Student: Which surface of the target does this antibody Fv cover?

Tutor: It covers a positively charged helix on a bacteriophage HNH endonuclease, along with neighbouring loops that carry several hydrophobic side chains.

Student: Here is the target sequence: MPRKGTPKKTGPSQETRELVYERDGCRCARCGRHAGNGPMSIQHRRARGMGGTRQPNTNSPSNLILLCGDGVRGCHGHIEQNRAEARKAGYNIPQFVANPETIPVQYWDGRTYLLKDNGGKECLS

And the starting design, numbered sequentially along each chain: VH: QVQLVESGGGVVQPGRSLRLSCAASGFTYPPLIMHWVRQAPGKGLEWVAVIFLDDEDKYSVDSVKGRFTISRDNSKNTLFLQMNSLRAEDTAVYYCAKNVPLSPTLLIMDVWGQGTTVTVSS VL: QSVLTQPPSVSAAPGQKVTISCSGSSSIFEDNGVSWYQQLPGTAPKLLIYDDSKRPSGIPDRFSGSKSGTSTTLGITGLQTGDEADYYCGTLDDSLRQGVFGGGTKLTVL

This is the structural model for those sequences.
Amino acid sequence: MPRKGTPKKTGPSQETRELVYERDGCRCARCGRHAGNGPMSIQHRRARGMGGTRQPNTNSPSNLILLCGDGVRGCHGHIEQNRAEARKAGYNIPQFVANPETIPVQYWDGRTYLLKDNGGKECLS
Amino acid sequence: QVQLVESGGGVVQPGRSLRLSCAASGFTYPPLIMHWVRQAPGKGLEWVAVIFLDDEDKYSVDSVKGRFTISRDNSKNTLFLQMNSLRAEDTAVYYCAKNVPLSPTLLIMDVWGQGTTVTVSS
Amino acid sequence: QSVLTQPPSVSAAPGQKVTISCSGSSSIFEDNGVSWYQQLPGTAPKLLIYDDSKRPSGIPDRFSGSKSGTSTTLGITGLQTGDEADYYCGTLDDSLRQGVFGGGTKLTVL
Repeated sequence: MPRKGTPKKTGPSQETRELVYERDGCRCARCGRHAGNGPMSIQHRRARGMGGTRQPNTNSPSNLILLCGDGVRGCHGHIEQNRAEARKAGYNIPQFVANPETIPVQYWDGRTYLLKDNGGKECLS
Repeated sequence: QVQLVESGGGVVQPGRSLRLSCAASGFTYPPLIMHWVRQAPGKGLEWVAVIFLDDEDKYSVDSVKGRFTISRDNSKNTLFLQMNSLRAEDTAVYYCAKNVPLSPTLLIMDVWGQGTTVTVSS
Repeated sequence: QSVLTQPPSVSAAPGQKVTISCSGSSSIFEDNGVSWYQQLPGTAPKLLIYDDSKRPSGIPDRFSGSKSGTSTTLGITGLQTGDEADYYCGTLDDSLRQGVFGGGTKLTVL
């Protein structure tokens, strides 16, 4: 039984968070709002598994996008409540997808990208 | 402009193996996501397997798991289906198909081959 | 367990309109969009509609798609004899980790 008072870190490192902000230009991937204009959060495209099973790339930059708000507010909250919309834009990908690098994502600029594990992004359109 | 052409079908006895190929031509980059779909005589479409650009990233329907293996050779723009331990119920036309390149939705097959027929009978 | 249910057949006269339904569980439609495929006799399937309502290039606008609740529909107006075909809906089933197709609908243009 895990101890209540000593939680394990399960989120991306500070270095990875900074890389995601730089990749996304400090803007919400969905609406383009800049981080200076309100709170931002990082979403996992493939949700973290329940029950403790984690794939090794869960916190890789290819699985992370920057969105305004949090899990209940802003674009982040919106796509949490609208999974089909999130799936169509690539903000949500199925649990069984092994490699988020292979699933396109649509950004606020109207372009479609592949997100790379090294923190880059490749424009497809 | 993309064209997909299947080959490797034939008549085989139960328990034998076949390897299907799907040659892709007329595109400037390898398709990100490819599928095999089959259709038994007089029946509907049945999805069989999917493979992403990474050969290790692939899935198949439970009825063929352990017997069929989807694979790809991106240098030759070729998709494969290795079919082992064939059964009568595997008799079908086998199509390869590719997913649309710009949509994150996984089951949107915009280009299909013409199919290759596999008949499993004793 | 029929994941996607379609009527086995529909018919209408040339020039008329027909709709073909595709029903599934709310969970499958909550996560995923639906594609529609036409299969003319003796040919491979052809994509008509994707993401519920989008048409690929080259598909005329007399083909349309919509989704409401647990059901999606393919609409065909201005029916032509060349529209006689089998029509399939398809989607991803997250819980089964598989692609799934409906059973198909045979359209007869009389």

Tutor: All the structures and outcomes we discuss are computed predictions, with no assay behind them.

Student: What happens in the first trial, VL N32S in CDR-L1?

Tutor: Computed binding goes down sharply. VL Asn32 hydrogen-bonds to target Arg87, and serine may be too short to reach it. The variant has no reliable pose to confirm that.

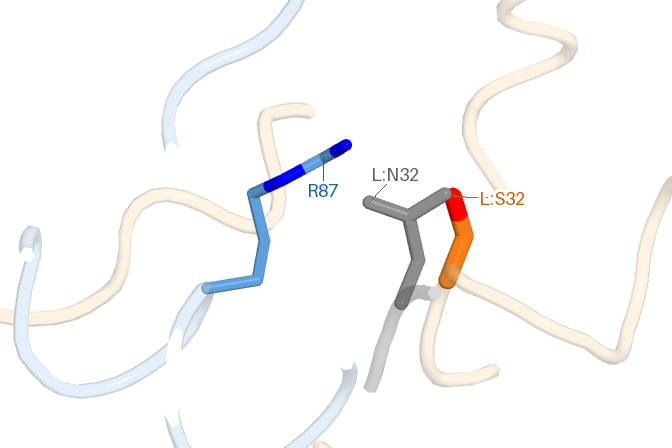
VL N32S beside target Arg87, with the old side chain gray, the new one orange and the target's residues blue. Only one of the repeated predictions is pictured each time, with dashes for its possible hydrogen bonds; the text follows the consensus of the predictions, so the two can differ.

Student: And VH L106Y, in CDR-H3?

Tutor: It is a far poorer predicted binder. The leucine rests against target Pro94 and Phe96. A larger, more polar tyrosine probably fits that hydrophobic spot badly, though its placement is uncertain.

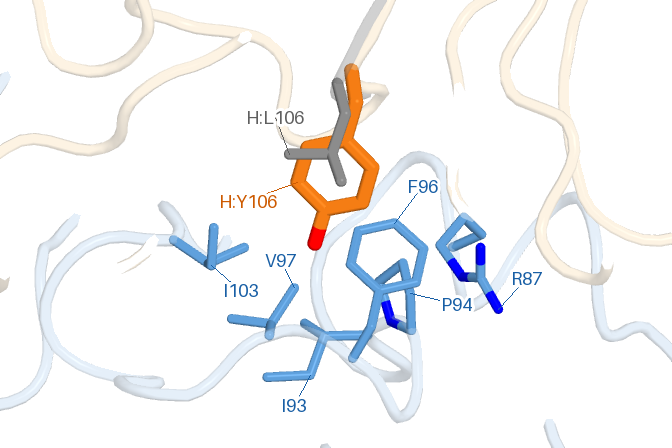
VH L106Y near target Pro94, Phe96 and Val97.

Student: What about VH P104Y together with VL R97I?

Tutor: The pair is expected to reduce affinity greatly. VH Pro104 in CDR-H3 lies against target Lys88, Ala89, Gly90 and Pro104, while VL Arg97 in CDR-L3 contacts target Phe96. The new complex cannot be modelled with confidence, and neither substitution can be blamed alone.

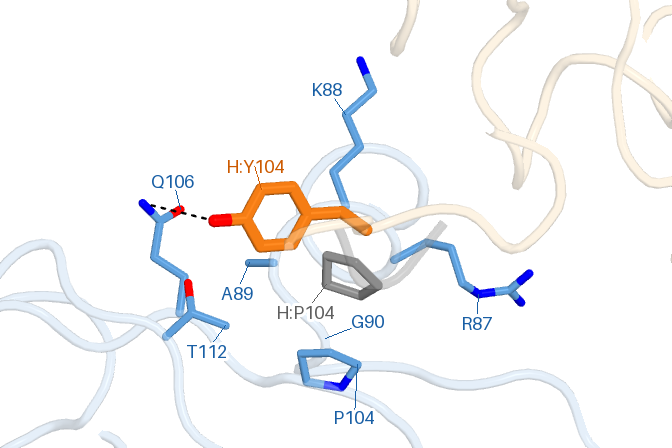
VH P104Y near target Lys88, Ala89, Gly90 and Pro104.

Student: How does VH D54S with VL D94W fare?

Tutor: Computed binding falls steeply, so the start remains the working design. VH Asp54 only grazes target Asn99, whereas VL Asp94 forms a salt bridge with target Arg87. Losing that charge pair is a plausible cause, but two substitutions and no dependable pose leave it unsettled.

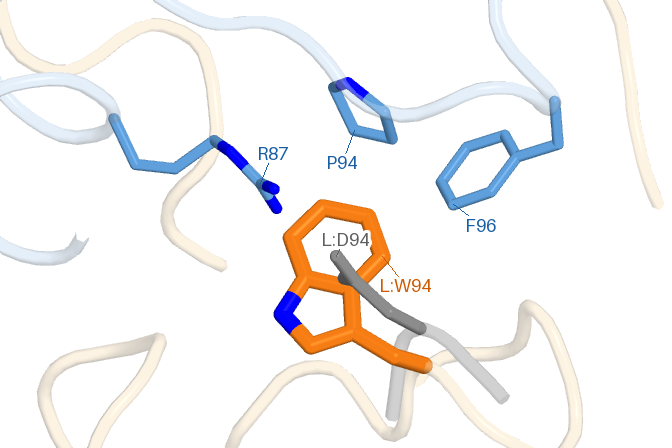
VL D94W near target Arg87, Pro94 and Phe96.

Student: What does VL D31Y do in CDR-L1?

Tutor: It is expected to enhance affinity, and it enters the working design. The aspartate makes a salt bridge with target Arg83; tyrosine instead lies against target Arg83, Arg87 and Asn92. Aromatic rings pair well with arginine's flat, charged group, which may outweigh the lost bridge. VH Leu102 also gains contact with target Thr112.

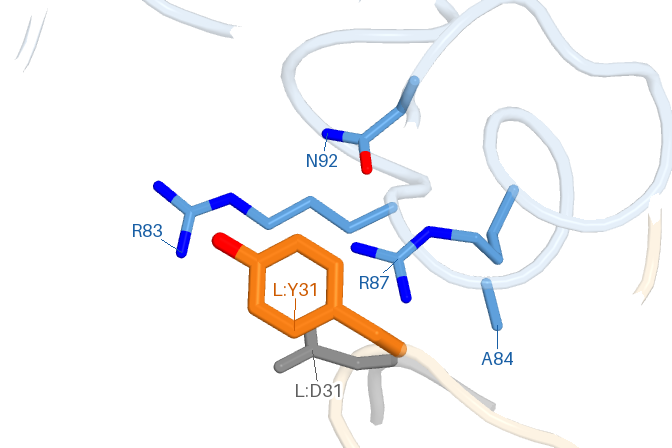
VL D31Y near target Arg83, Arg87 and Asn92.

Student: And VL R97L?

Tutor: That gives a poorer predicted binder. Both side chains contact target Phe96, so the local contacts do not explain it. Elsewhere, VL Asp52 loses its salt bridge with target Lys88, which may contribute.

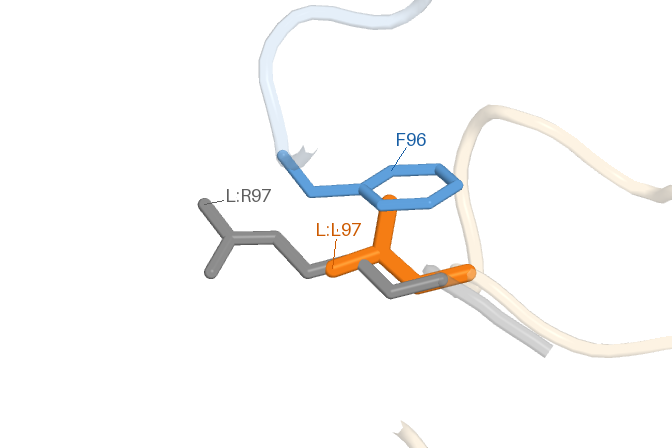
VL R97L beside target Phe96.

Student: What comes of VH Y29L, in CDR-H1?

Tutor: Computed binding goes up, and the working design takes the leucine. The tyrosine touches target Leu124, while leucine has no lasting contact with the target. The contacts leave this gain unexplained.

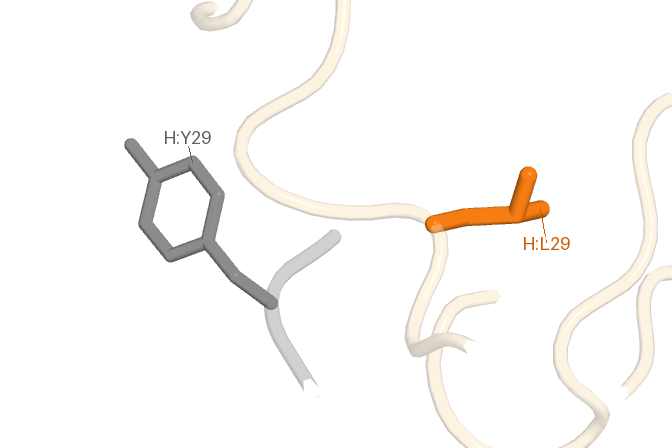
VH Y29L, with the old binder laid onto the new pose.

Student: What if VL Y31D restores the aspartate?

Tutor: Computed binding goes down, so tyrosine stays. The salt bridge with target Arg83 returns, but at the cost of the ring's packing against target Arg83, Arg87 and Asn92 and a hydrogen bond it now makes to that same Arg83. Broad contact again seems worth more here than one charge pair.

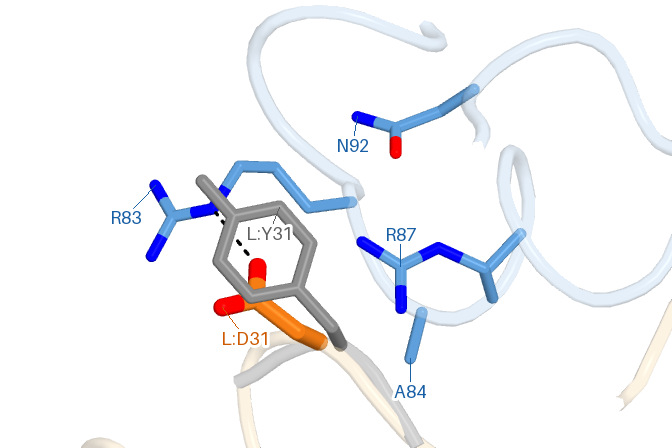
VL Y31D near target Arg83, Arg87 and Asn92.

Student: How about VH F52N, in CDR-H2?

Tutor: It is expected to reduce affinity. Phenylalanine sits against target Val97, Thr102 and Ile103, whereas asparagine only brushes the latter two. VH Asp57 also loses its hydrogen bonds to the backbone of target Ala98 and Asn99. A small polar side chain probably suits this largely hydrophobic patch poorly, loosening the neighbouring contacts too.

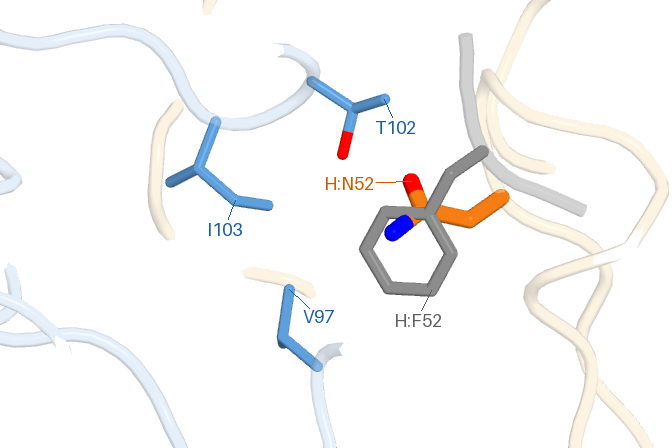
VH F52N near target Val97, Thr102 and Ile103.

Student: What does VH P104F do?

Tutor: The variant is a poorer predicted binder. Phenylalanine keeps the contact with the target's own Pro104 but gives up target Lys88, Ala89 and Gly90. Compact, rigid proline seems to fit the end of the helix better than an aromatic ring, consistent with the earlier trial containing tyrosine here.

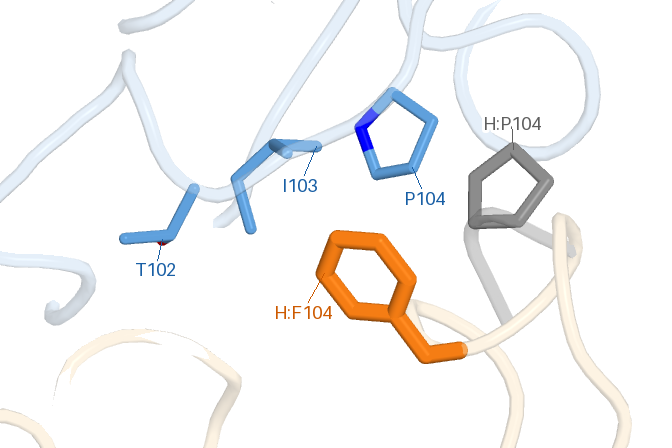
VH P104F near target Thr102, Ile103 and Pro104, with the old binder laid onto the new pose.

Student: And VH D57Q, in CDR-H2?

Tutor: This is a better predicted binder and becomes the working design. Glutamine preserves the hydrogen bonds to the backbone of target Ala98 and Asn99, packs against both residues, and adds a hydrogen bond to target Thr102. Its extra length and an amide that both donates and accepts hydrogen bonds probably allow this.

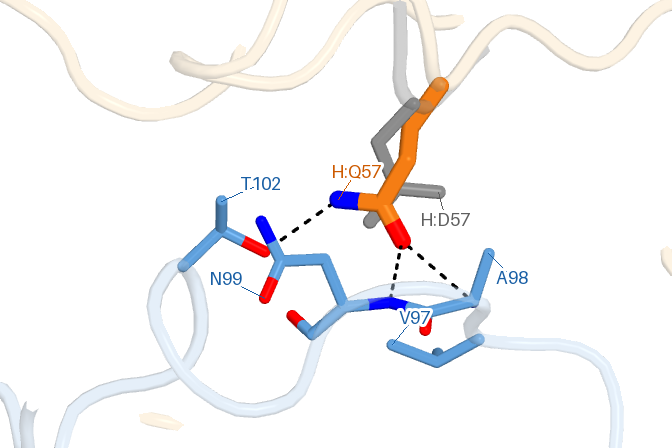
VH D57Q near target Ala98, Asn99 and Thr102.

Student: What about VH D55G, in the same loop?

Tutor: Computed binding is about level, and the working design keeps aspartate. Neither residue holds a contact with the target, which may be why the exchange matters little.

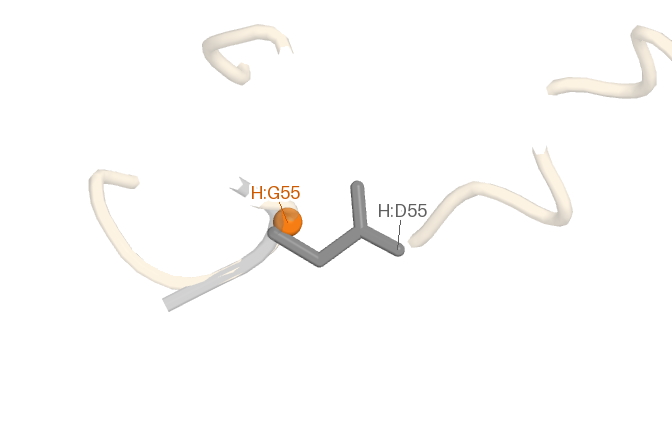
VH D55G, with no target residue close enough to draw.

Student: How do VH T105Q and VL G33A fare together?

Tutor: They are expected to enhance affinity, and both are carried forward. In CDR-H3, threonine only skims target Arg87 and Lys88, while glutamine settles against that lysine. In CDR-L1, alanine lightly touches the same lysine, where glycine has no stable contact. VH Pro104 loses a contact with target Gln106. Closer packing around the lysine may explain the gain, but the credit cannot be divided.

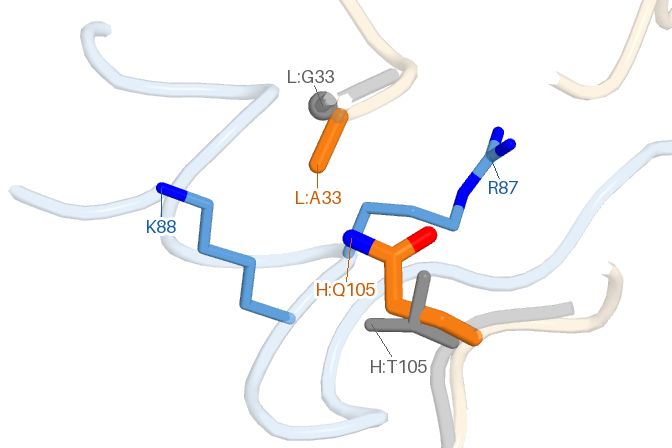
VH T105Q and VL G33A near target Arg87 and Lys88.

Student: What happens with VL S53N, in CDR-L2?

Tutor: Predicted affinity hardly moves, so serine stays. Neither side chain engages the target in a sustained way.

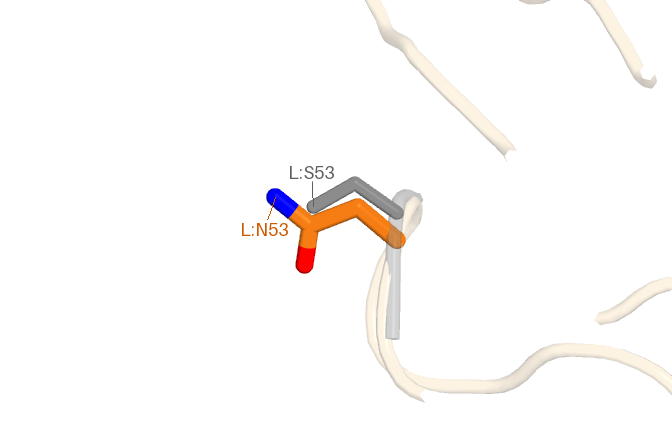
VL S53N, with no target residue close enough to draw.

Student: And VH F52M?

Tutor: It is a comparable predicted binder, and phenylalanine is retained. The ring now rests on target Ile103, which methionine only grazes. VH Leu53 gains contact with target Thr102, while VH Leu32 and Leu102 lose target Pro104 and Thr112, respectively. Set beside asparagine, this suggests that hydrophobic bulk matters more here than aromaticity.

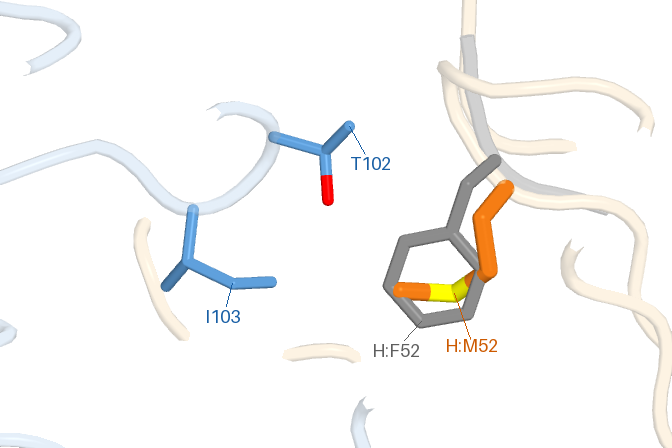
VH F52M near target Thr102 and Ile103.

Student: What does the reversal VH Q57D give?

Tutor: Computed binding goes down, so glutamine remains. Aspartate still bonds to the backbone of target Ala98 and Asn99, but loses the packing against the latter and the hydrogen bond to target Thr102. Elsewhere, VL Leu92 gains contact with target Pro94, and VL Asp51 loses target Lys88. The longer amide again appears to fit this loop better.

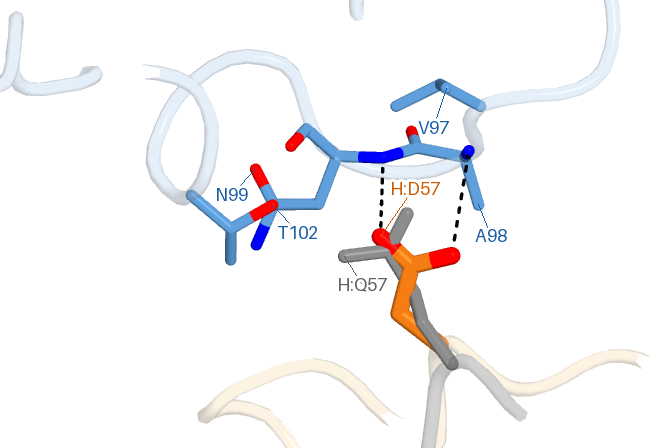
VH Q57D near target Ala98, Asn99 and Thr102.

Student: Which design comes out best overall?

Tutor: The one carrying VH Y29L, D57Q and T105Q with VL D31Y and G33A. It is a far better predicted binder than the start, with a confidently modelled interface.

Its sequence is: VH: QVQLVESGGGVVQPGRSLRLSCAASGFTLPPLIMHWVRQAPGKGLEWVAVIFLDDEQKYSVDSVKGRFTISRDNSKNTLFLQMNSLRAEDTAVYYCAKNVPLSPQLLIMDVWGQGTTVTVSS VL: QSVLTQPPSVSAAPGQKVTISCSGSSSIFEYNAVSWYQQLPGTAPKLLIYDDSKRPSGIPDRFSGSKSGTSTTLGITGLQTGDEADYYCGTLDDSLRQGVFGGGTKLTVL

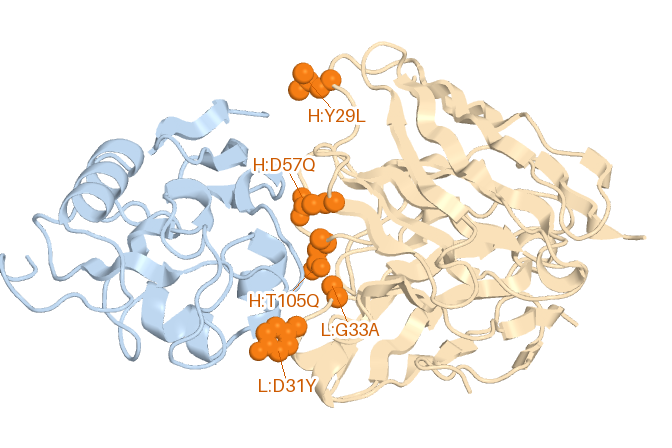
The whole final complex, with the target pale blue, the binder pale orange and side chains that differ from the start as orange spheres.

Student: So what does this target want from a binder?

Tutor: Along the target's helix, the predictions favor tyrosine at VL 31 against Arg83 and Arg87, and asparagine at VL 32 bonding to the latter. VL Glu30, Asp94 and Asp52 supply salt bridges to target Arg83, Arg87 and Lys88, respectively, though none is tested alone. VH Gln105 and VL Ala33 are favored as a pair around that lysine.

On the target's loops, they favor leucine at VH 106 and arginine at VL 97 against Phe96, a sizeable hydrophobic residue at VH 52 near Ile103, and glutamine at VH 57 reaching Ala98, Asn99 and Thr102. They also prefer proline at VH 104 and, for unclear reasons, leucine over tyrosine at VH 29.

They argue against large aromatic rings at VH 104 or 106, a small polar residue at VH 52, serine at VL 32, leucine at VL 97, and aspartate at VL 31 or VH 57.